# Fitting an antibody to the charged helices of a YlxR domain

A surface that mixes acidic, basic and aromatic side chains poses an awkward chemical problem. A partner must cover the nonpolar patches without stranding charges away from water, and a side chain that attracts one residue may repel the next. Here the surface belongs to a YlxR domain-containing protein from Cyanophyceae, and the binder is an antibody Fv. All structures and outcomes described are a model's predictions, and none comes from experiment.

Target sequence: MKTNYRRCLSCRRIAPKSEFLRIIRVHPSKTIQLDQGMGRSAYVCPCASCLKTAQHKNRLGRALKVKIPDDIYDQLWERVKNVS

Starting Fv: VH: DVQLQESGPSLVKPSQTLSLTCSVTGDSVTRDKWSWIRKFPGNRLEYMGFVDDSGNTLYNPSLKSRISITRDTSKNQYYLDLNSVTTEDTATYYCANTIRGYWGQGTLVTVSA VL: DIVLTQSPATLSVTPGNSVSLSCRASQSIEGQLHWYQQKSHESPRLLIKYDFRLSSGIPSRFSGSGSGTDFTLSINSVETEDFGMYFCQQKYTNIETFGGGTKLEIK

Modelled complex:
């Protein structure tokens, strides 16, 4: 995989990492945040279908090996609103 | 435990400015989007606008340039100003964070001569 | 503007029976439909987030379903405290819109 490319957790699409939502379990605190931070990361396409898949099957929690706060899902859903 | 509470006058005369305050406890007005929503007689709800975490605002075009939403982060409050009111602005006004599902109790504002 | 059309306007039900309330959007809103309950003289209570997610503290007899333009709120075994107004809300656009509501009343 190219240096700046990542794979969507839900649909497995490979694209430049800037095209994804990034969710980080921050090292060492293990708190969950979006966009920036050092730690274990997961990437999801910014679309409703991929976000539903990441949430319904707990793929995000399993990928990060931590319980994902409901607040994080609220923030993610705000990111997939119609931007136009 | 988050609470939102509206305060301001219950009666405003036509052509005046309607000014309301939302006091927030248990969360910060610098996080997310903080909104004003009103409910007209007959149960129609109208989203008036918000102030976001960066202090940017967005207003319902139906209110044109009559609306202003501002905040005071030191008091953890945000405000509604609605200029040039008419009797058609009579409604119950709510402050709300619809991302989290937080709503104030609502305050009835009557616009009457 | 995205128009949300709720039906029926009034729904009469005997406690213990189940009901479904409809919300139809004028265009696809891709997972951005919330459901609220509002009783007289109370603030709205968020029941369902993002089409199907049960909000914290809401009994499991409430459920949301549907997608795209057609959405349903289901209440299994209606209880007496469930009577009141129900409305849907879209968050697809930054200026949100609301449905006209369905009044749930005792039969």
């Amino acid at each position: 995989m190219k240096t700046n490319y990542r794979r969507c957790l839900s649909c497995r699409r490979i694209a430049p990492k800037s095209e994804f939502l990034r969710i980080i379990r921050v090292h060492p605190s293990k708190t969950i945040q979006l966009d920036q931070g050092m730690g274990r990361s997961a990437y999801v396409c910014p679309c409703a279908s991929c976000l539903k898949t990441a949430q319904h099957k707990n793929r995000l929690g399993r990928a990060l090996k931590v319980k994902i706060p409901d607040d994080i899902y609220d923030q993610l859903w705000e990111r997939v609103k119609n931007v136009s | 435990d988050v609470q939102l509470q509206e305060s301001g006058p219950s009666l405003v005369k036509p052509s005046q400015t309607l000014s309301l305050t939302c006091s927030v406890t248990g969360d910060s007005v610098t996080r997310d989007k903080w909104s004003w929503i009103r409910k007209f007689p007959g149960n129609r709800l109208e989203y008036m606008g918000f102030v976001d975490d960066s202090g940017n605002t967005l207003y319902n075009p139906s209110l044109k340039s009559r609306i202003s939403i501002t905040r005071d982060t030191s008091k953890n409050q945000y405000y509604l100003d609605l200029n040039s009111v008419t009797t058609e602005d009579t409604a119950t006004y709510y402050c709300a964070n619809t991302i989290r599902g937080y709503w104030g109790q609502g305050t009835l504002v009557t616009v009457s001569a | 503007d995205i128009v949300l059309t709720q039906s029926p306007a009034t729904l009469s039900v005997t406690p213990g029976n189940s009901v479904s309330l409809s919300c139809r959007a004028s265009q696809s809103i891709e997972g951005q439909l919330h459901w609220y309950q509002q009783k007289s003289h109370e603030s709205p209570r968020l029941l369902i987030k993002y089409d199907f997610r049960l909000s914290s503290g809401i009994p499991s007899r409430f459920s949301g379903s549907g997608s795209g333009t057609d959405f349903t709120l289901s209440i299994n075994s209606v209880e007496t405290e469930d009577f009141g107004m129900y409305f849907c809300q879209q968050k697809y656009t930054n200026i949100e819109t609301f449905g006209g509501g369905t009044k749930l009343e005792i039969k």

The prefixes H: and L: mark the antibody's heavy and light chains, each numbered sequentially rather than by an antibody scheme. Unprefixed residues belong to the target. Each design is made from the running best, initially the starting Fv, and compared with it.

## L:glutamine 32 to tyrosine

L:Gln32, in CDR-L1, hydrogen-bonds to the backbone of Trp77. With tyrosine there, predicted binding is about the same, and the running best stands. The ring lies against Trp77 and Lys81 and bonds to both backbones, but the H:Lys33–Glu78 salt bridge and the L:Tyr92 contacts with Asn82 disappear. Gains and losses may cancel.

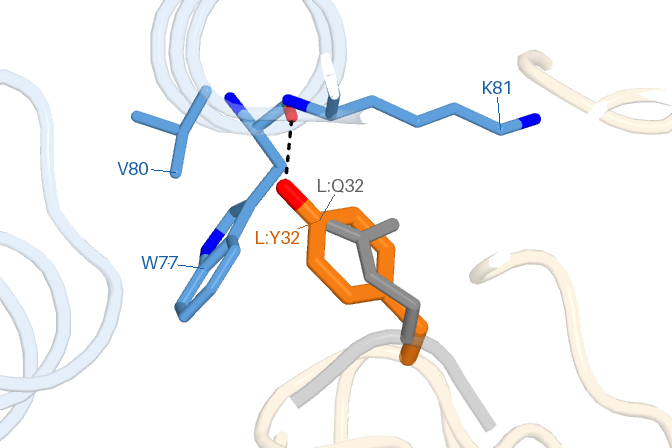
L:glutamine 32 to tyrosine beside Trp77, Val80 and Lys81, with the old side chain gray, the new one orange and target residues blue. The close-ups each come from a single predicted structure, whose polar contacts are dashed; some don't hold up in repeat predictions, and the text doesn't count them.

## H:lysine 33 to arginine and L:asparagine 94 to tyrosine

H:Lys33, in CDR-H1, pairs with Glu78 while lying near the like charge of Lys81, which L:Asn94 in CDR-L3 only grazes. The modelled interaction gets weaker, and the pair is dropped. The complex has no reliable pose, so crowding by the larger side chains is only a conjecture.

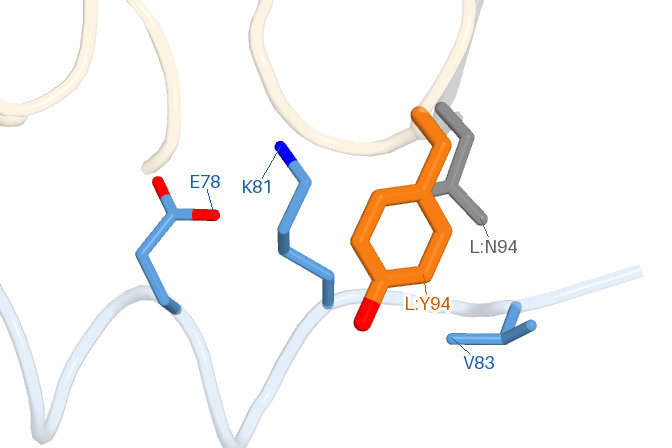
L:asparagine 94 to tyrosine, shown with Glu78, Lys81 and Val83.

## L:glutamate 30 to valine and L:glycine 31 to asparagine

These CDR-L1 residues both brush Trp77, with L:Glu30 also near Ala48 and L:Gly31 near Lys52. The design is predicted to bind more weakly and is set aside. Its placement on the target is uncertain, leaving no contacts to explain the loss.

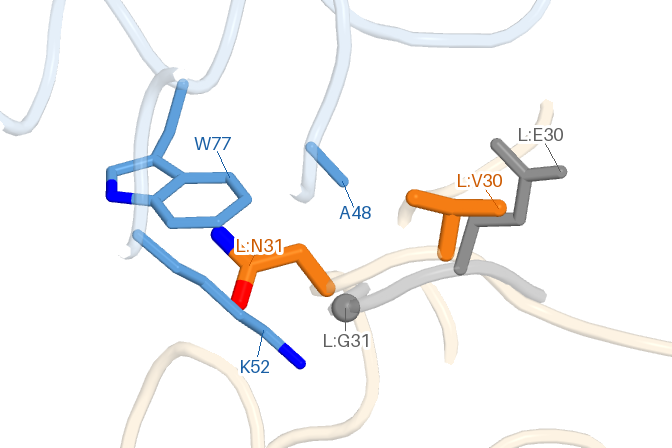
L:glutamate 30 to valine and L:glycine 31 to asparagine, overlaid on the earlier design's pose near Ala48, Lys52 and Trp77.

## H:arginine 100 to serine and L:tyrosine 92 to serine

H:Arg100, in CDR-H3, forms a salt bridge with Asp71. L:Tyr92, in CDR-L3, rests on Asn82, and their backbones share a hydrogen bond. Predicted binding hardly moves, and neither replacement is kept. H:Ser100 makes no lasting contact, L:Ser92 only skims the target, and the H:Lys33 bridge is lost, while L:Phe52 gains Gln55. Neither original side chain seems essential.

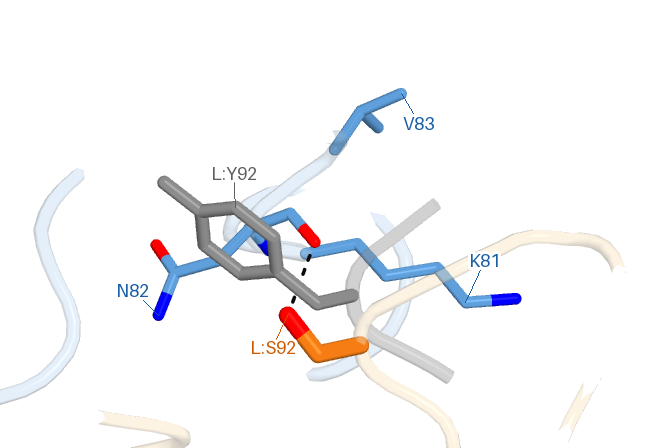
L:tyrosine 92 to serine, shown with Lys81, Asn82 and Val83.

## H:isoleucine 99 to lysine and L:glutamate 30 to leucine

H:Ile99, in CDR-H3, lies against Glu78, while L:Glu30 lightly touches Ala48 and Trp77. The modelled interaction gets much weaker, so both original residues stay. No dependable pose emerges. Lysine might seem a natural partner for Glu78, but it adds charge where H:Lys33 and L:Lys91 already converge. Either replacement could be responsible.

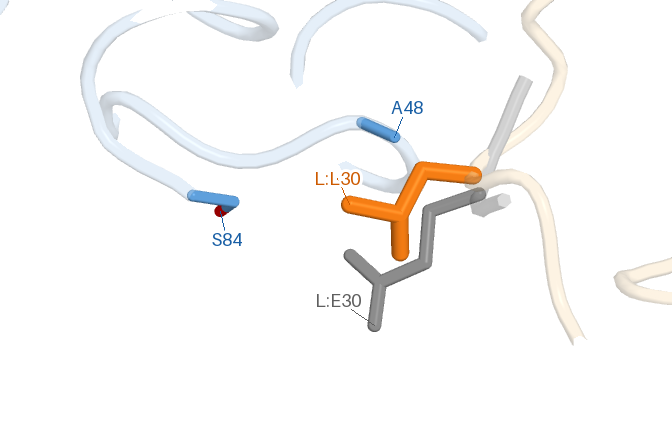
L:glutamate 30 to leucine, shown with Ala48 and Ser84.

## L:tyrosine 92 to leucine

This replacement tests the residue against Asn82 on its own. Predicted binding is essentially unchanged, and tyrosine is retained. Leucine makes only glancing contacts and the H:Lys33 bridge goes, but L:Tyr50 bonds to Glu78, L:Asp51 settles against Lys52, and L:Phe52 reaches Gln55. These CDR-L2 gains may compensate.

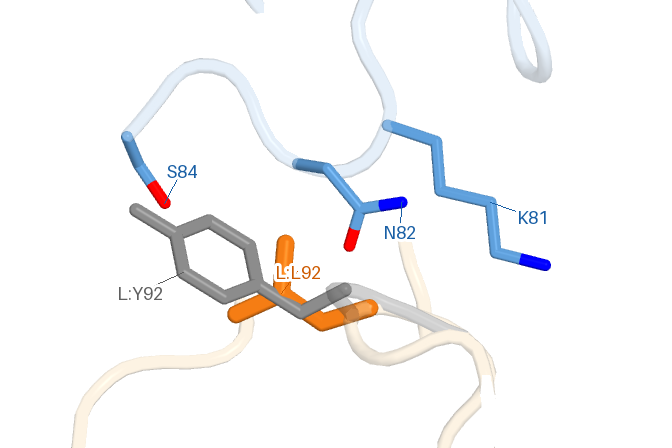
L:tyrosine 92 to leucine, shown with Lys81, Asn82 and Ser84.

## H:leucine 58 to alanine and L:lysine 91 to alanine

H:Leu58, in CDR-H2, has no persistent target contact. L:Lys91, in CDR-L3, pairs with Glu78 and makes a backbone hydrogen bond with the similarly charged Lys81. The modelled interaction holds level, leaving the running best in place. L:Ala91 keeps the backbone bond, and L:Glu96 now pairs with Lys81, although L:Gln32 and L:Tyr92 lose their hydrogen bonds. Removing the lysine plausibly relieves repulsion as well as sacrificing attraction.

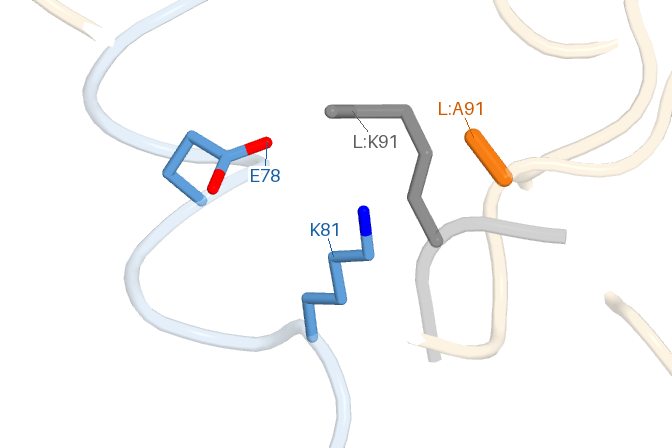
L:lysine 91 to alanine, shown with Glu78 and Lys81.

## L:arginine 53 to lysine

L:Arg53, in CDR-L2, lies along Gln55 and forms a salt bridge with Asp70. The lysine design is predicted to bind much more tightly and becomes the running best. Lysine itself scarcely reaches either residue. Instead, L:Asp51 presses against Lys52, L:Phe52 gains Gln55, and L:Gln32 trades its hydrogen bond for packing against Trp77. Removing the broad guanidinium group may let neighboring residues seat more closely.

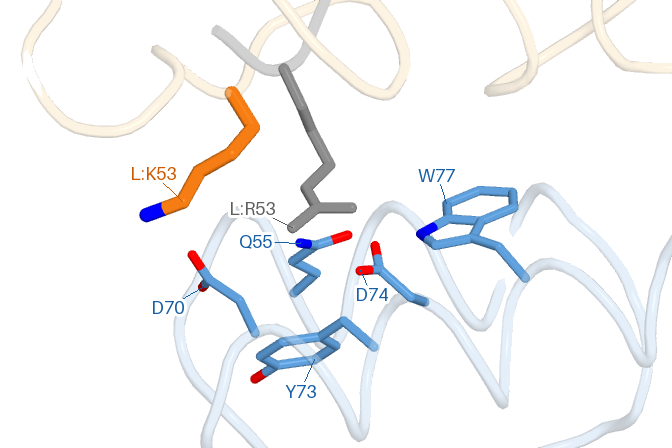
L:arginine 53 to lysine among Gln55, Asp70, Tyr73, Asp74 and Trp77.

## H:lysine 33 to arginine and L:tyrosine 92 to glutamine

H:Lys33 still pairs with Glu78, and L:Tyr92 still meets Asn82. Replacing both weakens the modelled interaction, and the design is discarded. H:Arg33 loses the salt bridge yet remains near Lys81, L:Gln92 only grazes Lys81, and H:Ile99 leaves Asp74. Since position 92 has tolerated other residues, the arginine is the likelier cause, though it is never tested alone.

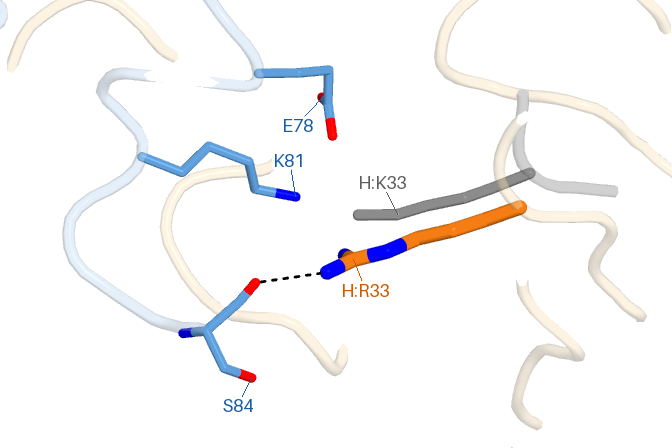
H:lysine 33 to arginine, shown with Glu78, Lys81 and Ser84.

## H:aspartate 53 to serine

H:Asp53, in CDR-H2, makes no sustained contact with the target. Serine leaves predicted binding much as it was and is not adopted. It too stays clear of the target, which probably explains why removing the charge matters so little.

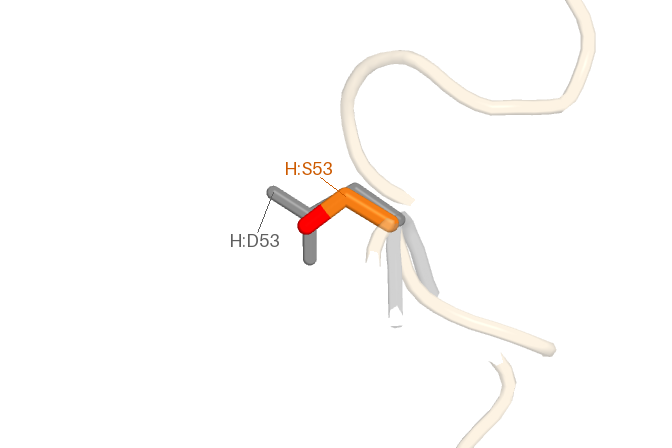
H:aspartate 53 to serine, with no target residue near enough to draw.

## L:glutamine 32 to proline and L:lysine 91 to glutamate

In the running best, L:Gln32 rests on Trp77, and L:Lys91 makes its backbone bond with Lys81. This design is predicted to bind far more weakly and is abandoned. With no trustworthy pose, the cause is open: proline could distort CDR-L1, and glutamate, although complementary to Lys81, could repel Glu78.

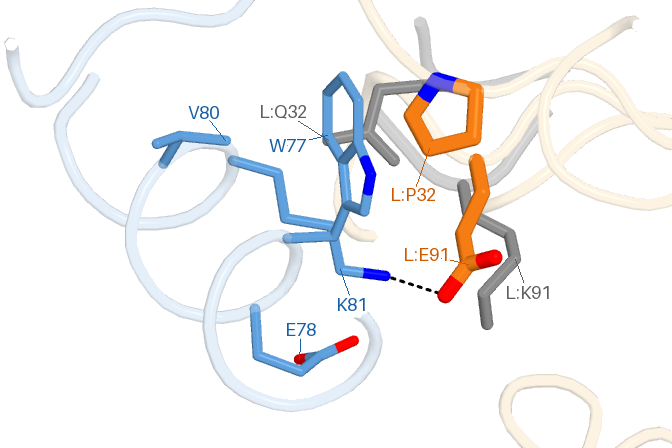
L:glutamine 32 to proline and L:lysine 91 to glutamate, shown with Trp77, Glu78, Val80 and Lys81.

## L:phenylalanine 52 to tyrosine

The ring of L:Phe52, in CDR-L2, covers Lys52, Gln55 and His56. Adding a hydroxyl makes the modelled interaction weaker, so phenylalanine stays. Tyrosine bonds to the His56 backbone and still lies against that residue, but gives up Lys52 and Gln55. L:Asp51 also loses its packing on Lys52. The hydrogen bond apparently cannot repay the lost coverage.

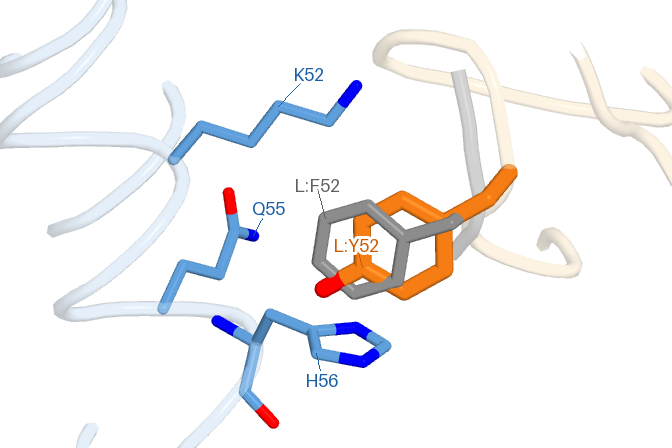
L:phenylalanine 52 to tyrosine, shown with Lys52, Gln55 and His56.

## L:glycine 31 to leucine and L:phenylalanine 52 to tryptophan

L:Gly31 offers only faint contact with Lys52 and Trp77, while L:Phe52 spans Lys52, Gln55 and His56. The design is predicted to bind more tightly, and both replacements enter the running best. Leucine nestles against Ala48, Lys52 and Trp77, and tryptophan preserves the ring's contacts. L:Gln32 regains its Trp77 bond and L:Lys91 its Glu78 bridge, while L:Asp51 loses its bridge to Lys52. Added nonpolar contact plausibly outweighs that loss.

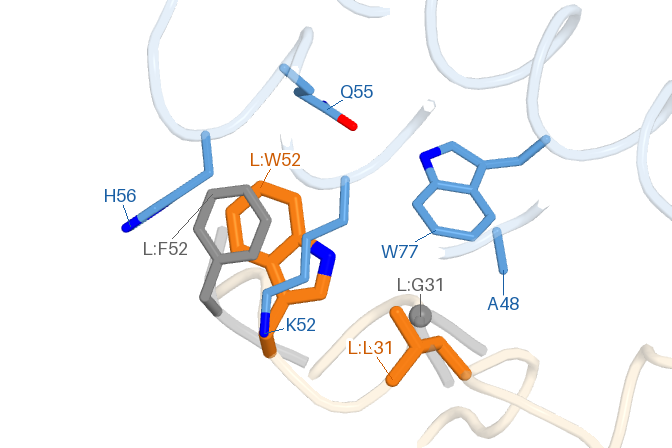
L:glycine 31 to leucine and L:phenylalanine 52 to tryptophan among Ala48, Lys52, Gln55, His56 and Trp77.

## L:tryptophan 52 to phenylalanine and L:serine 55 to methionine

L:Trp52 lies across Lys52, Gln55 and His56, whereas L:Ser55, further along CDR-L2, has no regular partner. The modelled interaction is comparable, and the running best is unchanged. Phenylalanine covers the same residues plus Trp77, and methionine stays out of contact. Either ring seems adequate, suggesting that L:Leu31 supplied much of the preceding gain.

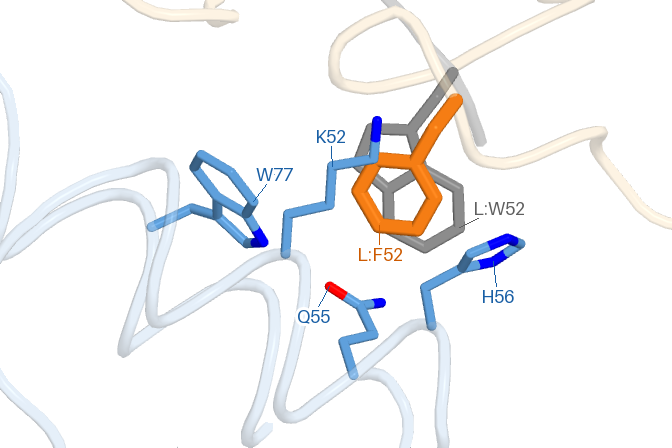
L:tryptophan 52 to phenylalanine, shown with Lys52, Gln55, His56 and Trp77.

## H:isoleucine 99 to threonine and L:lysine 53 to arginine

H:Ile99 sits against Asp74 and Glu78, and L:Lys53 just brushes Gln55. Predicted binding weakens, and the pair is rejected. Threonine keeps its packing and bonds to Glu78, while arginine lies on Gln55 and pairs with Asp74. However, L:Leu31 and L:Gln32 both lose their hold on Trp77. This fits the earlier preference for lysine, although threonine may contribute.

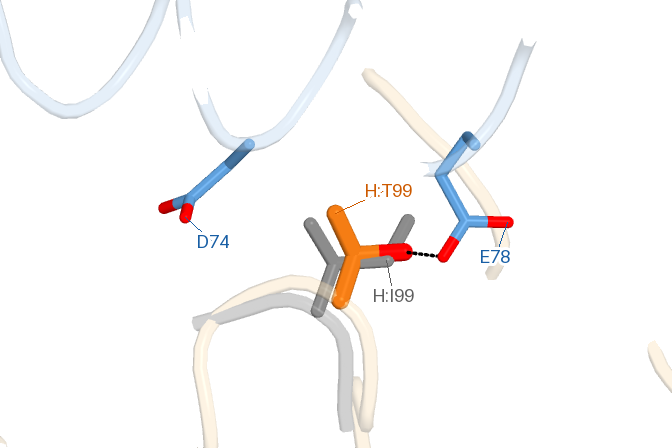
H:isoleucine 99 to threonine, shown with Asp74 and Glu78.

## L:glutamate 30 to tyrosine and L:tyrosine 50 to leucine

L:Glu30 grazes Ala48, while L:Tyr50, in CDR-L2, rests on Trp77 and hydrogen-bonds to Asp74. The design is predicted to bind more weakly and goes no further. L:Tyr30 gains Ala48 and Ser49, and L:Leu50 keeps Trp77 but has no hydroxyl for Asp74. L:Leu31 also leaves Ala48, L:Trp52 leaves Lys52, and L:Gln32 loses its bond, suggesting a wider loosening.

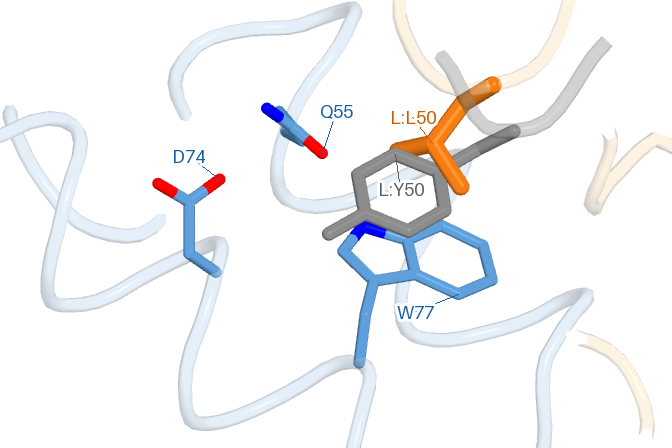
L:tyrosine 50 to leucine, shown with Gln55, Asp74 and Trp77.

## L:glutamine 32 to serine and L:tyrosine 92 to asparagine

L:Gln32 bonds to the Trp77 backbone, and L:Tyr92 engages Asn82. The modelled interaction becomes far weaker, and neither replacement is carried forward. No convincing pose remains. Serine may be too short to reach Trp77, but its effect cannot be separated from that of asparagine.

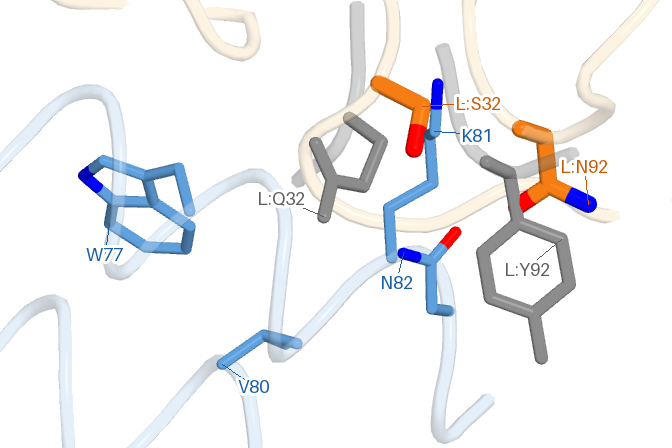
L:glutamine 32 to serine and L:tyrosine 92 to asparagine, shown with Trp77, Val80, Lys81 and Asn82.

## What the target wants from a binder

The best design overall combines L:arginine 53 to lysine, L:glycine 31 to leucine and L:phenylalanine 52 to tryptophan. Its interface is modelled with confidence, and it is predicted to bind much more tightly than the starting Fv.

Final Fv: VH: DVQLQESGPSLVKPSQTLSLTCSVTGDSVTRDKWSWIRKFPGNRLEYMGFVDDSGNTLYNPSLKSRISITRDTSKNQYYLDLNSVTTEDTATYYCANTIRGYWGQGTLVTVSA VL: DIVLTQSPATLSVTPGNSVSLSCRASQSIELQLHWYQQKSHESPRLLIKYDWKLSSGIPSRFSGSGSGTDFTLSINSVETEDFGMYFCQQKYTNIETFGGGTKLEIK

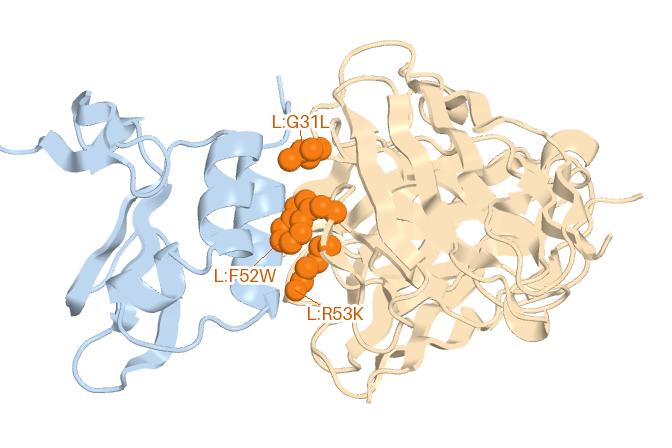
The final complex, with the target pale blue, the binder pale orange and the side chains that differ from the start as orange spheres.

The predictions favor close light-chain packing over Ala48, Lys52, Gln55, His56 and Trp77. This means leucine at L:31, phenylalanine or tryptophan rather than tyrosine at L:52, and lysine rather than arginine at L:53. Tyrosine at L:50 serves both Trp77 and Asp74, while L:32 appears to need enough reach to bond to the Trp77 backbone, as glutamine and tyrosine do.

Complementary charges surround this patch: H:Arg31 and H:Arg100 meet Asp71, framework residue L:Lys49 meets Asp74, H:Lys33 and L:Lys91 meet Glu78, and L:Glu96 meets Lys81. Some of these bridges appear dispensable, as does the ring at L:92.

The predictions argue against buying a polar contact at the expense of packing. On the less certain evidence of paired replacements, they also discourage arginine at H:33, lysine or threonine for H:Ile99, proline or serine at L:32, glutamate at L:91, and nonpolar or aromatic substitutes for L:Glu30.